Student: The target is a phage head-tail connector protein from Bacillaceae, possibly just one domain of it. The starting binder is an antibody Fv, with a heavy-chain variable domain (HC) and a light-chain variable domain (LC). How does it sit on the target?

Target sequence: MEVQQVKDILTIKNDKHDVYLTAVLPLFEEKIKKRANNRFLNKDGTEELPVDLQHTLAKWIEWDMNTKAGLESRRMGDVSYNYDNEMPDFVKRDIAPHRKLRFV

Starting design: VH: EVQLQQSGPELVKPGASVKMSCKASGYTDPTDSIHWNKQSHGKSLEWIGYIFPGFGLTGYNHKFKGKATLTVDKSSSTAYMDVRTLTSEDSAVYYCGRRQGPATIYWGQGTTLTVSS VL: DVLMTQTPLSLPVSLGDQASISCRSSQTLLGYTSDTLLEWYLQKPGQSPKLLIYKVSNRASGVPDRFSGSGSGTDFTLKISRVEAEDLGVYYCFQFSLTPSTFGGGTKLEIK

The two are predicted to dock like this:
Amino acid sequence: MEVQQVKDILTIKNDKHDVYLTAVLPLFEEKIKKRANNRFLNKDGTEELPVDLQHTLAKWIEWDMNTKAGLESRRMGDVSYNYDNEMPDFVKRDIAPHRKLRFV
Amino acid sequence: EVQLQQSGPELVKPGASVKMSCKASGYTDPTDSIHWNKQSHGKSLEWIGYIFPGFGLTGYNHKFKGKATLTVDKSSSTAYMDVRTLTSEDSAVYYCGRRQGPATIYWGQGTTLTVSS
Amino acid sequence: DVLMTQTPLSLPVSLGDQASISCRSSQTLLGYTSDTLLEWYLQKPGQSPKLLIYKVSNRASGVPDRFSGSGSGTDFTLKISRVEAEDLGVYYCFQFSLTPSTFGGGTKLEIK
């Protein structure tokens, strides 16, 4: 998935966050694939998230930006939560139908 | 406007470790990143890695993985780089840079590290 | 890793001349954006690098319009229409479309 696809889904018209998006997009995509136990391989060997998970990934990024945008304004009077890149419940819920069983 | 103040010069012996600082003043955005670059005397720059202070997210140049460790202290707006197991090859000027999107980067003044027996 | 090759290594000029500096990447700078994240920096002796151009062709804030960037694919160029004394120093191209981010080897702009 590419940054422009995320920006199109989120209707972002500027490049203000492109450096952040470039850094987090591959990280969040990999977390989705690992949680799904599914690489979402095409016949040509490329990896591609199904369209519903592309929207979920974009919404996860939007949620992450909105959550972190408040941290600076809260720095003076708030305990900073240790951001550990935990997957939100709505993302986990959207991944569940795509999960493959892992055999030991 | 953001200003970056780096810690002073370091003279250290081989085998030791050093921890440098990069302190930001002014407003910061959680999508800002802090990048570290190495410049050996008379040579080009090498990108070491980045840290996003708002997220705690780091990324490293594979050449520096295990050699450099990037951390932040959000309460003081200070980023740190720890360089371990020093050799003469680590002697360089180390720069921090704070990115605010693709159009804006602020550079620190550099920290000179000299590793000498 | 993406290798960034700058030419020439040294560019002697007279003040008022046009200068042109080339940067070639070892592969197309295809990252996670539709934009090519290629930059140009000037570093004067004893100073930190200063951003001149971002995204191939956009001047950073406060950079004079005598500086222009161009290019696509693997070939990128910085031009200075009329060199002034304050323009002397070492120029670097830098890409951060692909990990690891990489600098060019530098081009020293100096007086003949």
């Amino acid at each position: 998935m590419e940054v422009q696809q995320v920006k199109d889904i989120l209707t972002i018209k500027n490049d203000k966050h492109d450096v952040y998006l470039t850094a987090v997009l591959p990280l969040f995509e990999e977390k989705i694939k690992k949680r799904a136990n599914n690489r979402f391989l095409n016949k040509d060997g490329t990896e591609e998230l199904p369209v519903d998970l592309q929207h979920t990934l974009a919404k996860w990024i939007e949620w992450d930006m909105n959550t972190k945008a408040g941290l600076e304004s809260r720095r003076m009077g708030d305990v900073s939560y240790n951001y550990d890149n935990e997957m939100p419940d709505f993302v986990k819920r959207d991944i569940a139908p795509h999960r493959k069983l892992r055999f030991v | 406007e953001v200003q970056l103040q780096q810690s002073g010069p370091e003279l250290v012996k081989p085998g030791a470790s050093v921890k440098m600082s990069c302190k930001a003043s002014g407003y910061t955005d959680p999508t800002d990143s802090i990048h570290w670059n190495k410049q050996s005397h008379g040579k080009s720059l090498e990108w070491i890695g980045y840290i996003f202070p708002g997220f705690g997210l780091t990324g490293y140049n594979h050449k520096f993985k295990g050699k450099a460790t990037l951390t932040v202290d959000k309460s003081s707006s200070t980023a740190y780089m720890d360089v371990r197991t020093l050799t003469s090859e680590d002697s360089a000027v180390y720069y921090c840079g704070r990115r605010q999107g693709p159009a804006t980067i602020y550079w620190g003044q550099g920290t000179t590290l000299t590793v000498s027996s | 890793d993406v290798l960034m090759t700058q030419t020439p290594l040294s560019l002697p000029v007279s003040l008022g001349d046009q200068a042109s500096i080339s940067c070639r990447s070892s592969q197309t700078l295809l990252g996670y954006t539709s934009d090519t994240l290629l930059e140009w920096y000037l570093q004067k002796p004893g100073q930190s690098p200063k951003l001149l151009i971002y995204k191939v062709s956009n001047r950073a804030s406060g950079v004079p319009d005598r500086f222009s960037g161009s290019g696509s694919g693997t070939d990128f160029t910085l031009k200075i229409s009329r060199v002034e004394a304050e323009d002397l120093g070492v120029y670097y191209c830098f890409q951060f479309s692909l990990t690891p981010s990489t600098f060019g080897g530098g081009t020293k702009l100096e007086i003949k």

Tutor: Its placement is unclear: the model finds no pose for it that can be trusted, so no contact can be read from it yet. Residues are numbered sequentially along each chain. Everything here, structures and binding outcomes alike, is estimated by computation, and none of it has been measured.

Student: Start with HC G56N, in CDR-H2, the heavy chain's second binding loop. Gly56 has no side chain beyond a hydrogen, and no readable contact. Is this a worse binder after the replacement than the starting design is?

Tutor: No, it is predicted to bind about the same, so the starting design remains the best design so far. Asn56 makes no steady contact with the target either, which fits a neutral result.

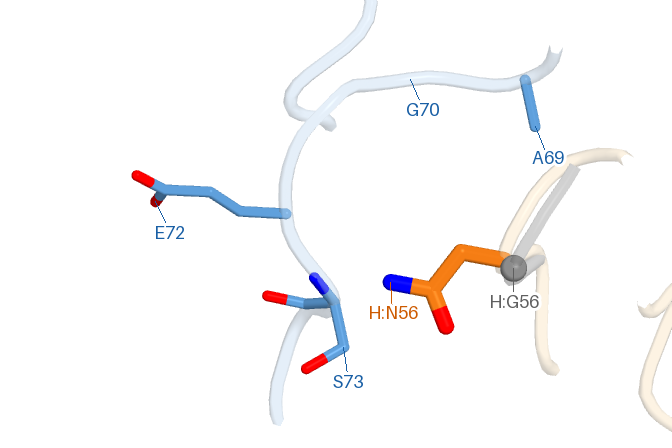
Close-up of HC G56N, old side chain gray and new one orange, with target Ala69, Gly70, Glu72 and Ser73 in blue and the old binder laid onto the new pose. The close-ups each come from a single predicted structure, whose polar contacts are dashed; the discussion ignores those that don't recur across predictions.

Student: Next is HC P102S in CDR-H3, which trades a rigid, nonpolar ring for a small polar side chain. Pro102 has no trustworthy contacts to lose. I'm worried this might wreck binding. Should I be?

Tutor: Yes, binding is predicted to worsen, so Pro102 stays. The new pose is no clearer than the old one, and the contacts can't say why.

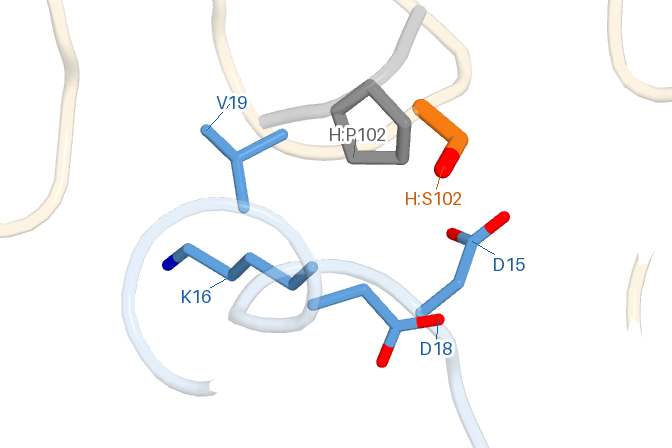
Close-up of HC P102S with target Asp15, Lys16, Asp18 and Val19.

Student: Now three replacements together: HC D29Y and P30G in CDR-H1, and LC Y32F in CDR-L1. The first removes a negative charge, the second a rigid ring, and the third only a hydroxyl. None of the old residues has a readable contact. Does this improve binding to the target?

Tutor: No, the predictions make it worse, and all three are dropped. The pose stays uncertain, so the loss can't be assigned to any one of them.

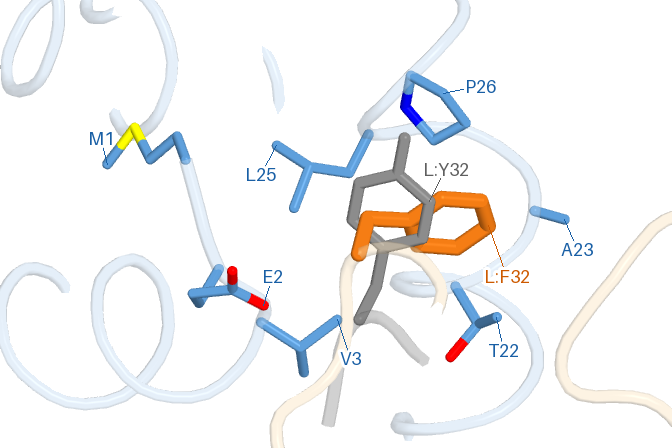
Close-up of LC Y32F with target Met1, Glu2, Val3, Thr22, Ala23, Leu25 and Pro26.

Student: HC L57V, in CDR-H2, swaps one greasy side chain for a shorter one. Leu57's contacts are still unreadable. Would it be a step backward for this binder?

Tutor: Yes, predicted binding worsens, and Leu57 is kept. This replacement is made alone, so the loss belongs to it, but without a dependable pose the contacts don't explain it.

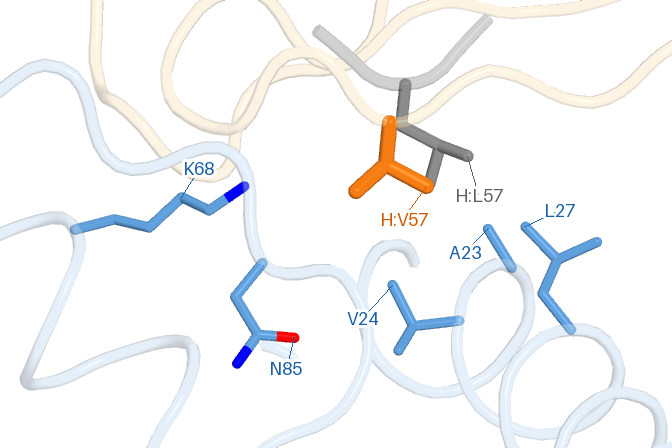
Close-up of HC L57V with target Ala23, Val24, Leu27, Lys68 and Asn85.

Student: The next design pairs HC F55M in CDR-H2 with LC G31K in CDR-L1. A flexible side chain replaces an aromatic ring, and a positive charge appears where there was no side chain. Neither old residue has a readable contact. Should the pair be avoided?

Tutor: No, it gives a large predicted boost, and both replacements carry forward in the new best design so far. The pose can now be read. HC Met55 packs against the target's Tyr20, Asp64, Met65 and Lys68, and its backbone hydrogen-bonds to Lys68. LC Lys31 lies against the target's Glu2, where opposite charges probably help. The two arrive together, so neither earns the credit alone.

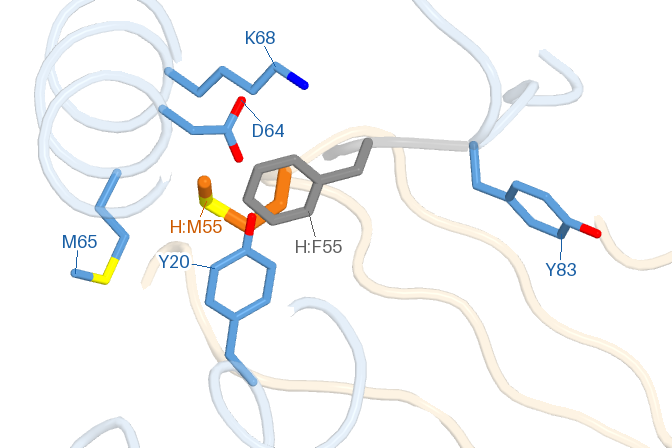
Close-up of HC F55M with target Tyr20, Asp64, Met65, Lys68 and Tyr83.

Student: With contacts to read, consider HC G56S, HC L57Y and LC L30I together. Gly56 only grazes the target's Tyr83, Leu57 packs on Tyr20, and LC Leu30 rests on Glu2. Is the result a worse binder than the best design so far?

Tutor: Yes, it is predicted to bind far worse, so none is kept. HC Tyr57 actually gains partners: it packs on the target's Val24 and Phe28 and hydrogen-bonds to Asp64 and Lys68. But it leaves Tyr20, Met55's backbone loses its bond to Lys68, and neither Ser56 nor LC Ile30 holds a steady contact. Perhaps the bulkier Tyr57 disturbs its neighbor Met55, though the three can't be separated.

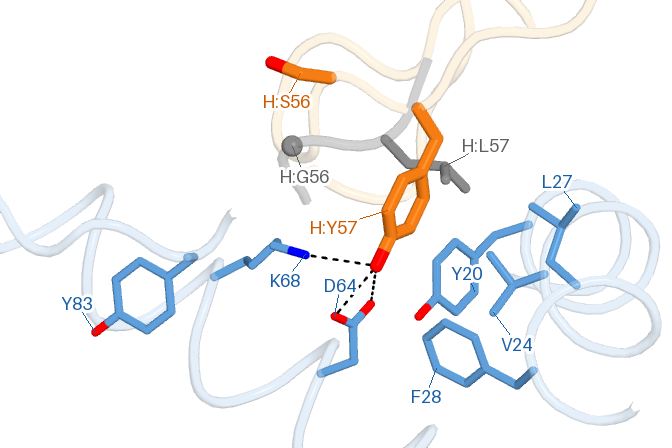
Close-up of HC L57Y and G56S with target Tyr20, Val24, Leu27, Phe28, Asp64, Lys68 and Tyr83.

Student: On the light chain, K31D and D35N come together in CDR-L1. Lys31 packs on the target's Glu2. Asp35 packs on Val3 and Gln4 and hydrogen-bonds to Gln4's backbone, but its negative charge sits near Glu2's. I'm worried this might wreck binding. Should I be?

Tutor: Yes, a large loss is predicted, and the dependable pose disappears. LC Lys31 and Asp35 both stay. An acidic Asp31 would probably repel Glu2 where Lys31 attracted it, but D35N's share remains unknown.

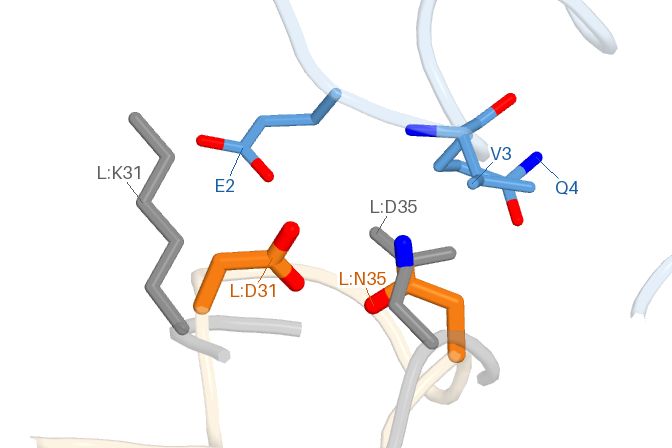
Close-up of LC D35N and K31D with target Glu2, Val3 and Gln4.

Student: LC D35N returns, now with HC D29S and HC M55F. HC Asp29 forms a salt bridge with the target's Lys16. Met55 has its packing on Tyr20, Asp64, Met65 and Lys68, plus the backbone bond to Lys68. LC Asp35 still has its Val3 and Gln4 contacts beside Glu2. Does this improve binding?

Tutor: No, it is predicted to make binding worse, and the best design so far is unchanged. The pose shifts. HC Phe55 keeps Tyr20, Met65 and Lys68 but loses Asp64 and the backbone bond. Ser29 merely brushes Glu72, and HC Thr31 loses its hydrogen bond and packing with His17. LC Asn35 still bonds to Gln4 but leaves Val3. The lost contacts plausibly matter, but no single replacement can be blamed.

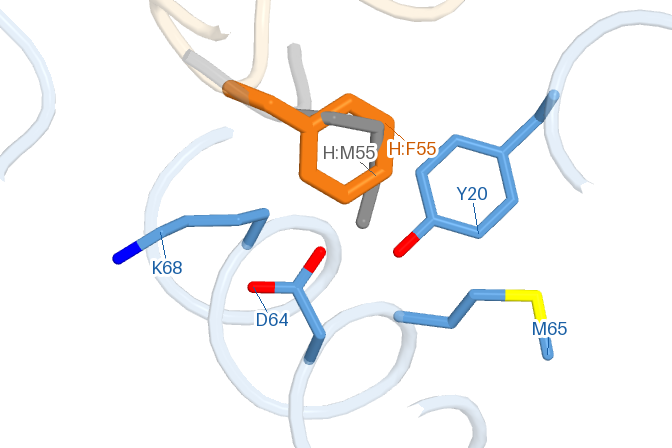
Close-up of HC M55F with target Tyr20, Asp64, Met65 and Lys68.

Student: Then HC P53Y, HC G56V and LC D35Y. HC Pro53 has no steady contact, Gly56 grazes Tyr83, and LC Asp35 is placed as before, by Val3, Gln4 and Glu2. Would these be a step backward?

Tutor: Yes, a large one by prediction, so all three are rejected. LC Tyr35 moves to the target's Asp18, packing and hydrogen-bonding there. LC Tyr32 and Thr33 pick up contacts with Val3. Against that, HC Met55 loses Met65 and its backbone bond to Lys68, while Tyr53 and Val56 add nothing new. A large aromatic at LC 35 may not suit this spot, but the mix leaves that open.

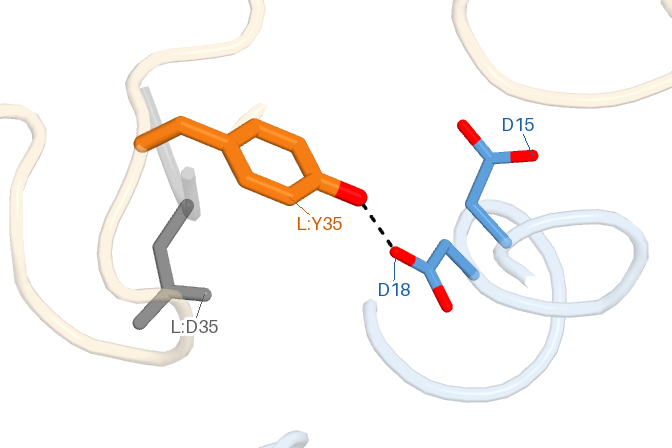
Close-up of LC D35Y with target Asp15 and Asp18, the old binder laid onto the new pose.

Student: HC F52I and LC D35R next. HC Phe52, in CDR-H2, packs on the target's Val19, Tyr20 and Ala23. LC Asp35 would swap its negative charge for a positive one, close to Glu2. Should the pair be avoided?

Tutor: Yes, predicted binding drops a long way, and Phe52 and Asp35 remain. The pose can no longer be trusted. Losing Phe52's broad aromatic surface may be costly. Arginine's charge ought to suit Glu2, so charge alone doesn't account for the result.

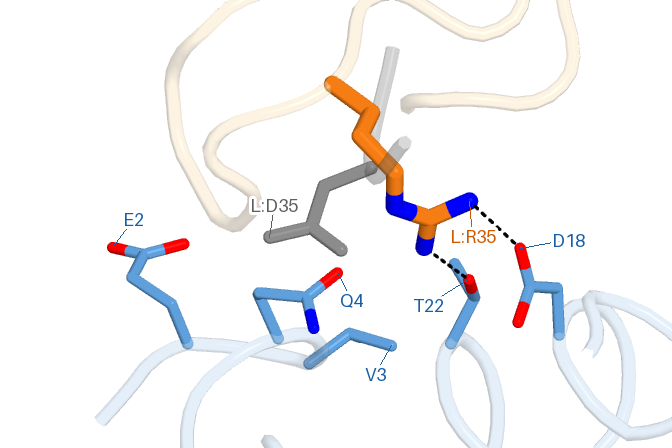
Close-up of LC D35R with target Glu2, Val3, Gln4, Asp18 and Thr22.

Student: What about HC G54D with LC L37F? HC Gly54 lightly touches the target's Lys68 and Glu72, and LC Leu37, in CDR-L1, packs on Thr22. Is this a worse binder than the best design so far?

Tutor: Yes, it is predicted to bind worse, so both are set aside. HC Asp54 has only a light touch on Lys68. LC Phe37 keeps Thr22 and adds Asp18, but LC Asp35 now sits near Asp18 as well, and those like charges may contribute to the loss.

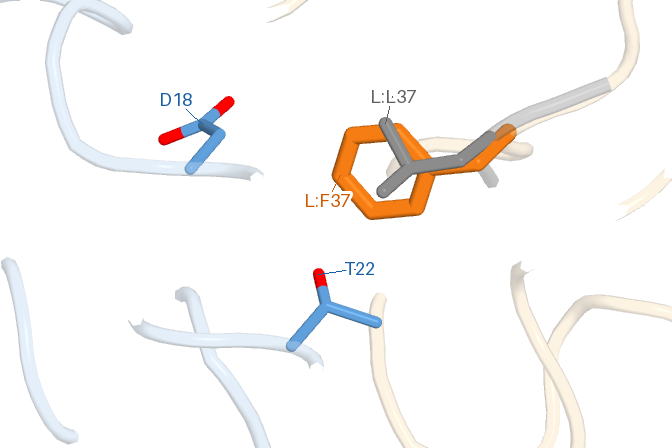
Close-up of LC L37F with target Asp18 and Thr22.

Student: HC Y50W and LC F96Y both keep an aromatic ring. HC Tyr50, in CDR-H2, packs on the target's Ala23, and LC Phe96, in CDR-L3, packs on Val19. I'm worried they might wreck binding. Should I be?

Tutor: Yes, binding is predicted to fall sharply, and both old residues stay. Yet HC Trp50 still packs on Ala23 and LC Tyr96 on Val19, and LC Tyr32 and Thr33 gain contacts with Val3. LC Asp35 again nears Asp18, but the contacts don't really explain so large a loss.

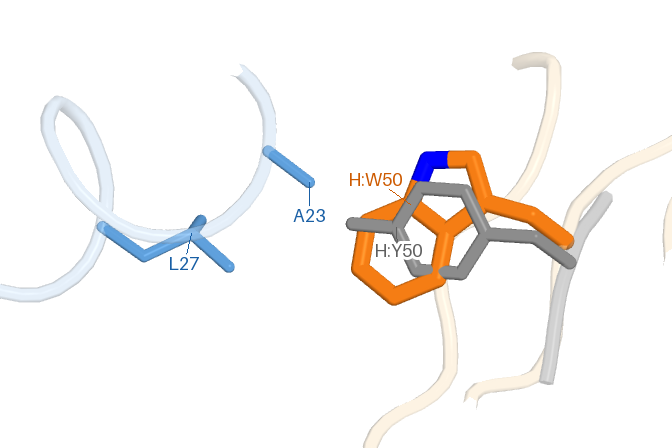
Close-up of HC Y50W with target Ala23 and Leu27.

Student: HC D29M and HC Y50V would remove Asp29's salt bridge with the target's Lys16 and shrink the side chain packed on Ala23. Does that improve binding?

Tutor: No, the prediction is far worse binding, so neither is adopted. The pose shifts. Met29 packs on Lys16 without a salt bridge, and Val50 has no steady contact, probably because it is too small to replace tyrosine's reach to Ala23. The two effects can't be divided.

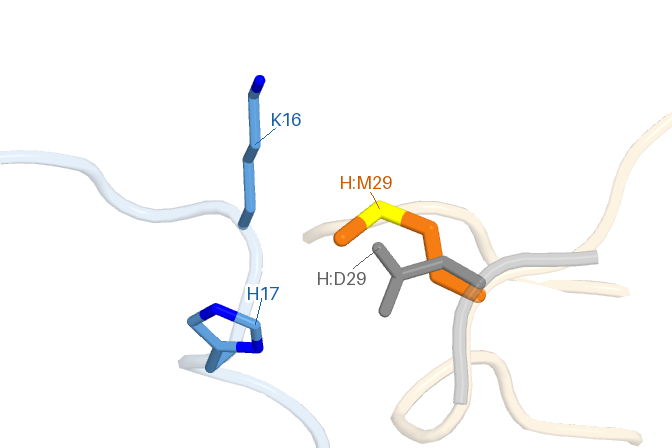
Close-up of HC D29M with target Lys16 and His17.

Student: LC D35S comes alone. It would remove the negative charge near Glu2 but also shorten a side chain that packs on Val3 and Gln4 and bonds to Gln4's backbone. Would it be a step backward?

Tutor: No, a step forward: binding is predicted to improve, and Ser35 joins the best design so far. It still packs on the target's Val3 and hydrogen-bonds to Gln4. LC Tyr32 now packs on Gln5, and its backbone bonds to Glu2. Relief from the like charge at Glu2 is a likely reason. Asn35 would remove that charge too, but it has only been seen alongside other replacements.

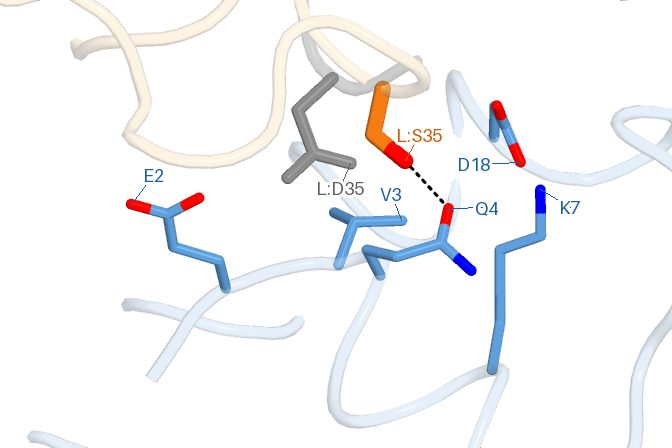
Close-up of LC D35S with target Glu2, Val3, Gln4, Lys7 and Asp18.

Student: From there, HC R99S in CDR-H3 joins LC L37Y. HC Arg99 packs on the target's Val19, and LC Leu37 on Thr22. Should these be avoided?

Tutor: Yes, predicted binding drops heavily, and both are discarded. HC Ser99 still packs on Val19. LC Tyr37 trades Thr22 for packing and a hydrogen bond at Asp18. Elsewhere, HC Leu57 loses Tyr20, LC Leu30 loses Glu2, and LC Lys31's backbone loses its bond to Glu2. Those losses may outweigh the new bond, whichever replacement causes them.

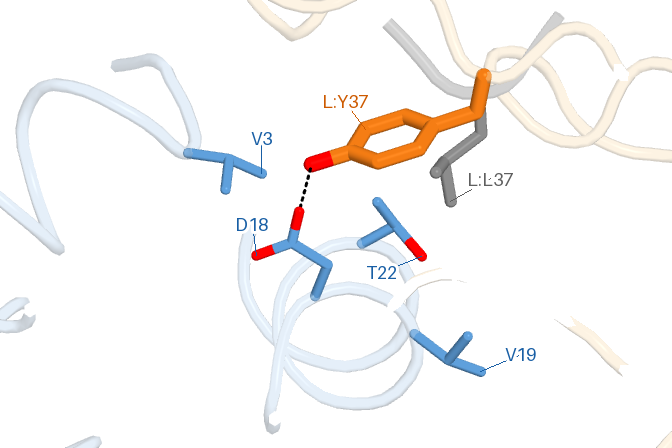
Close-up of LC L37Y with target Val3, Asp18, Val19 and Thr22.

Student: LC F96L, alone, replaces the ring on Val19 with a smaller greasy side chain. Is this a worse binder than the best design so far?

Tutor: No, it is predicted to bind about the same, so the best design so far stands. Leu96 touches Val19 and Thr22 only lightly, and LC Lys55 comes near the target's Lys7, a like charge. The ring at 96 seems dispensable here.

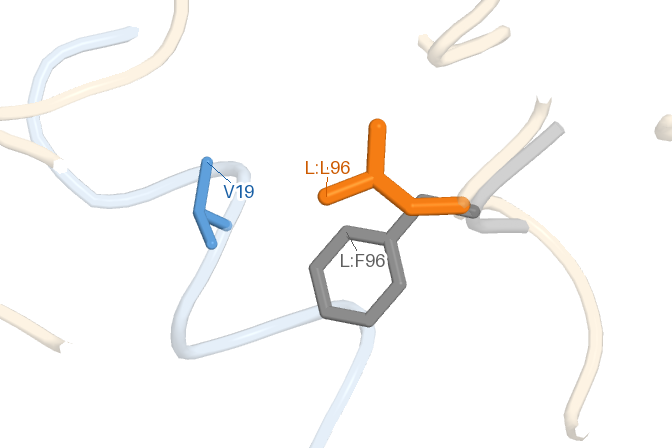
Close-up of LC F96L with target Val19.

Student: Now LC F96L again, with HC D29S and HC G56N. That gives up Asp29's salt bridge with Lys16 and puts a polar side chain where Gly56 only grazes Tyr83. I'm worried this might wreck binding. Should I be?

Tutor: No, it is predicted to enhance binding, and all three carry forward. HC Asn56 packs on the target's Tyr83 and hydrogen-bonds to its backbone, a plausible source of the gain. Ser29 barely meets His17, and LC Leu96 again touches Val19 and Thr22 lightly. Since F96L alone is neutral, the gain more likely involves D29S, G56N or both, but nothing separates those two.

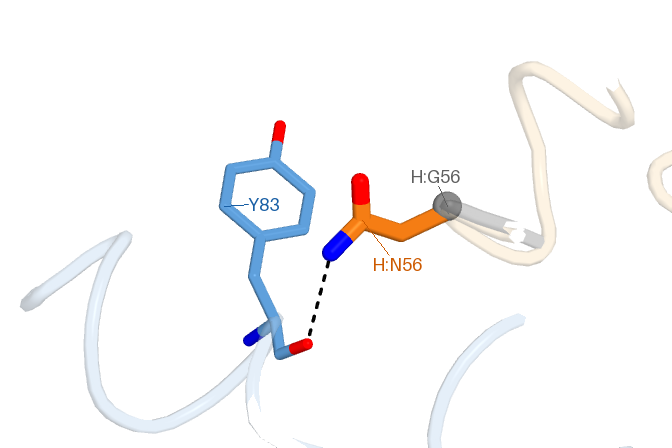
Close-up of HC G56N with target Tyr83.

Student: HC L57I and LC L30A, then. HC Leu57 packs on the target's Tyr20, and LC Leu30 on Glu2. Does this pair improve binding?

Tutor: No, it is predicted to make binding far worse, so both leucines stay. HC Ile57 only skims Tyr20, Val24 and Leu27, and LC Ala30 has no steady contact, probably because it is so small. LC Lys31 packs on Glu2 and Leu96 on Val19, but LC Tyr32 loses Glu2 and Gln5, and Ser35 loses Val3.

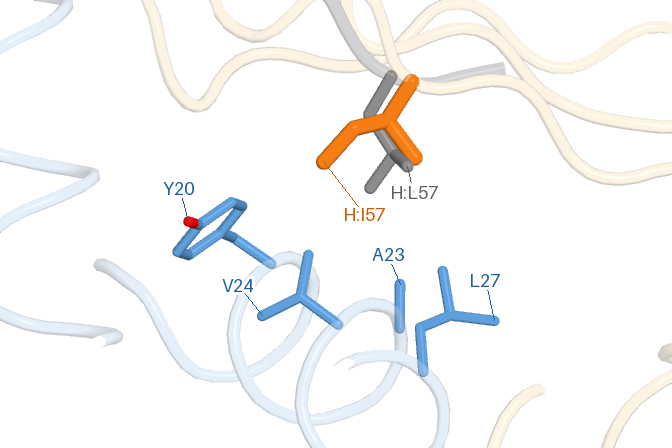
Close-up of HC L57I with target Tyr20, Ala23, Val24 and Leu27.

Student: Which design is the overall best, and what does it carry?

Tutor: It is the one that brings in HC D29S, HC G56N and LC F96L, on top of HC F55M, LC G31K and LC D35S. It is predicted to bind far better than the starting design, with a confidently modelled interface.

Final design: VH: EVQLQQSGPELVKPGASVKMSCKASGYTSPTDSIHWNKQSHGKSLEWIGYIFPGMNLTGYNHKFKGKATLTVDKSSSTAYMDVRTLTSEDSAVYYCGRRQGPATIYWGQGTTLTVSS VL: DVLMTQTPLSLPVSLGDQASISCRSSQTLLKYTSSTLLEWYLQKPGQSPKLLIYKVSNRASGVPDRFSGSGSGTDFTLKISRVEAEDLGVYYCFQLSLTPSTFGGGTKLEIK

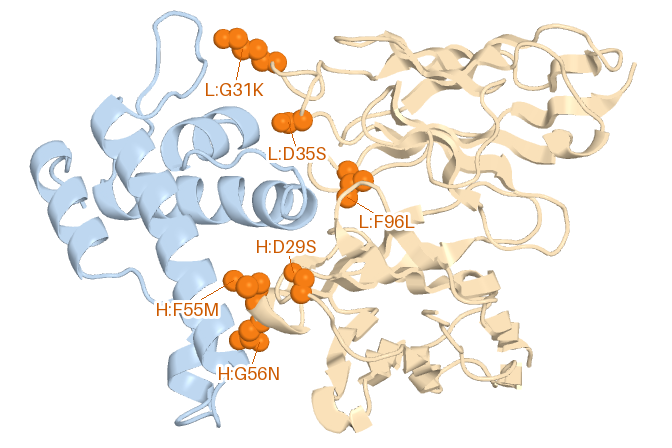
The whole final complex, target pale blue and binder pale orange, with the side chains that differ from the starting design as orange spheres.

Student: So what does this target want from a binder?

Tutor: The predictions favor a heavy chain that covers the helix around the target's Val19, Tyr20 and Ala23 and reaches across to Asp64, Met65 and Lys68. In CDR-H2, that means aromatics at Tyr50 and Phe52, flexible Met55, and leucine at 57. Valine at 57 loses on its own; tyrosine and isoleucine lose in company. Asn56 suits Tyr83's backbone, whereas serine and valine there appear only in losing mixtures. HC Pro102, which packs on Asp15 in the final model, is also worth keeping.

The light chain's task is the target's first residues, Glu2 to Gln5. The predictions favor Lys31 beside Glu2, Leu30 packed on it, and a small, uncharged, polar Ser35 by Val3 and Gln4. Leu37 looks better than phenylalanine or tyrosine, though both were tried only with other changes. LC 96 tolerates leucine, and HC Asp29's salt bridge looks expendable.

Avoid adding negative charge near Glu2 or Asp18, and avoid trading away the packing on Tyr20 for new hydrogen bonds. Many of these lessons rest on combined replacements, so they are leads to test one at a time.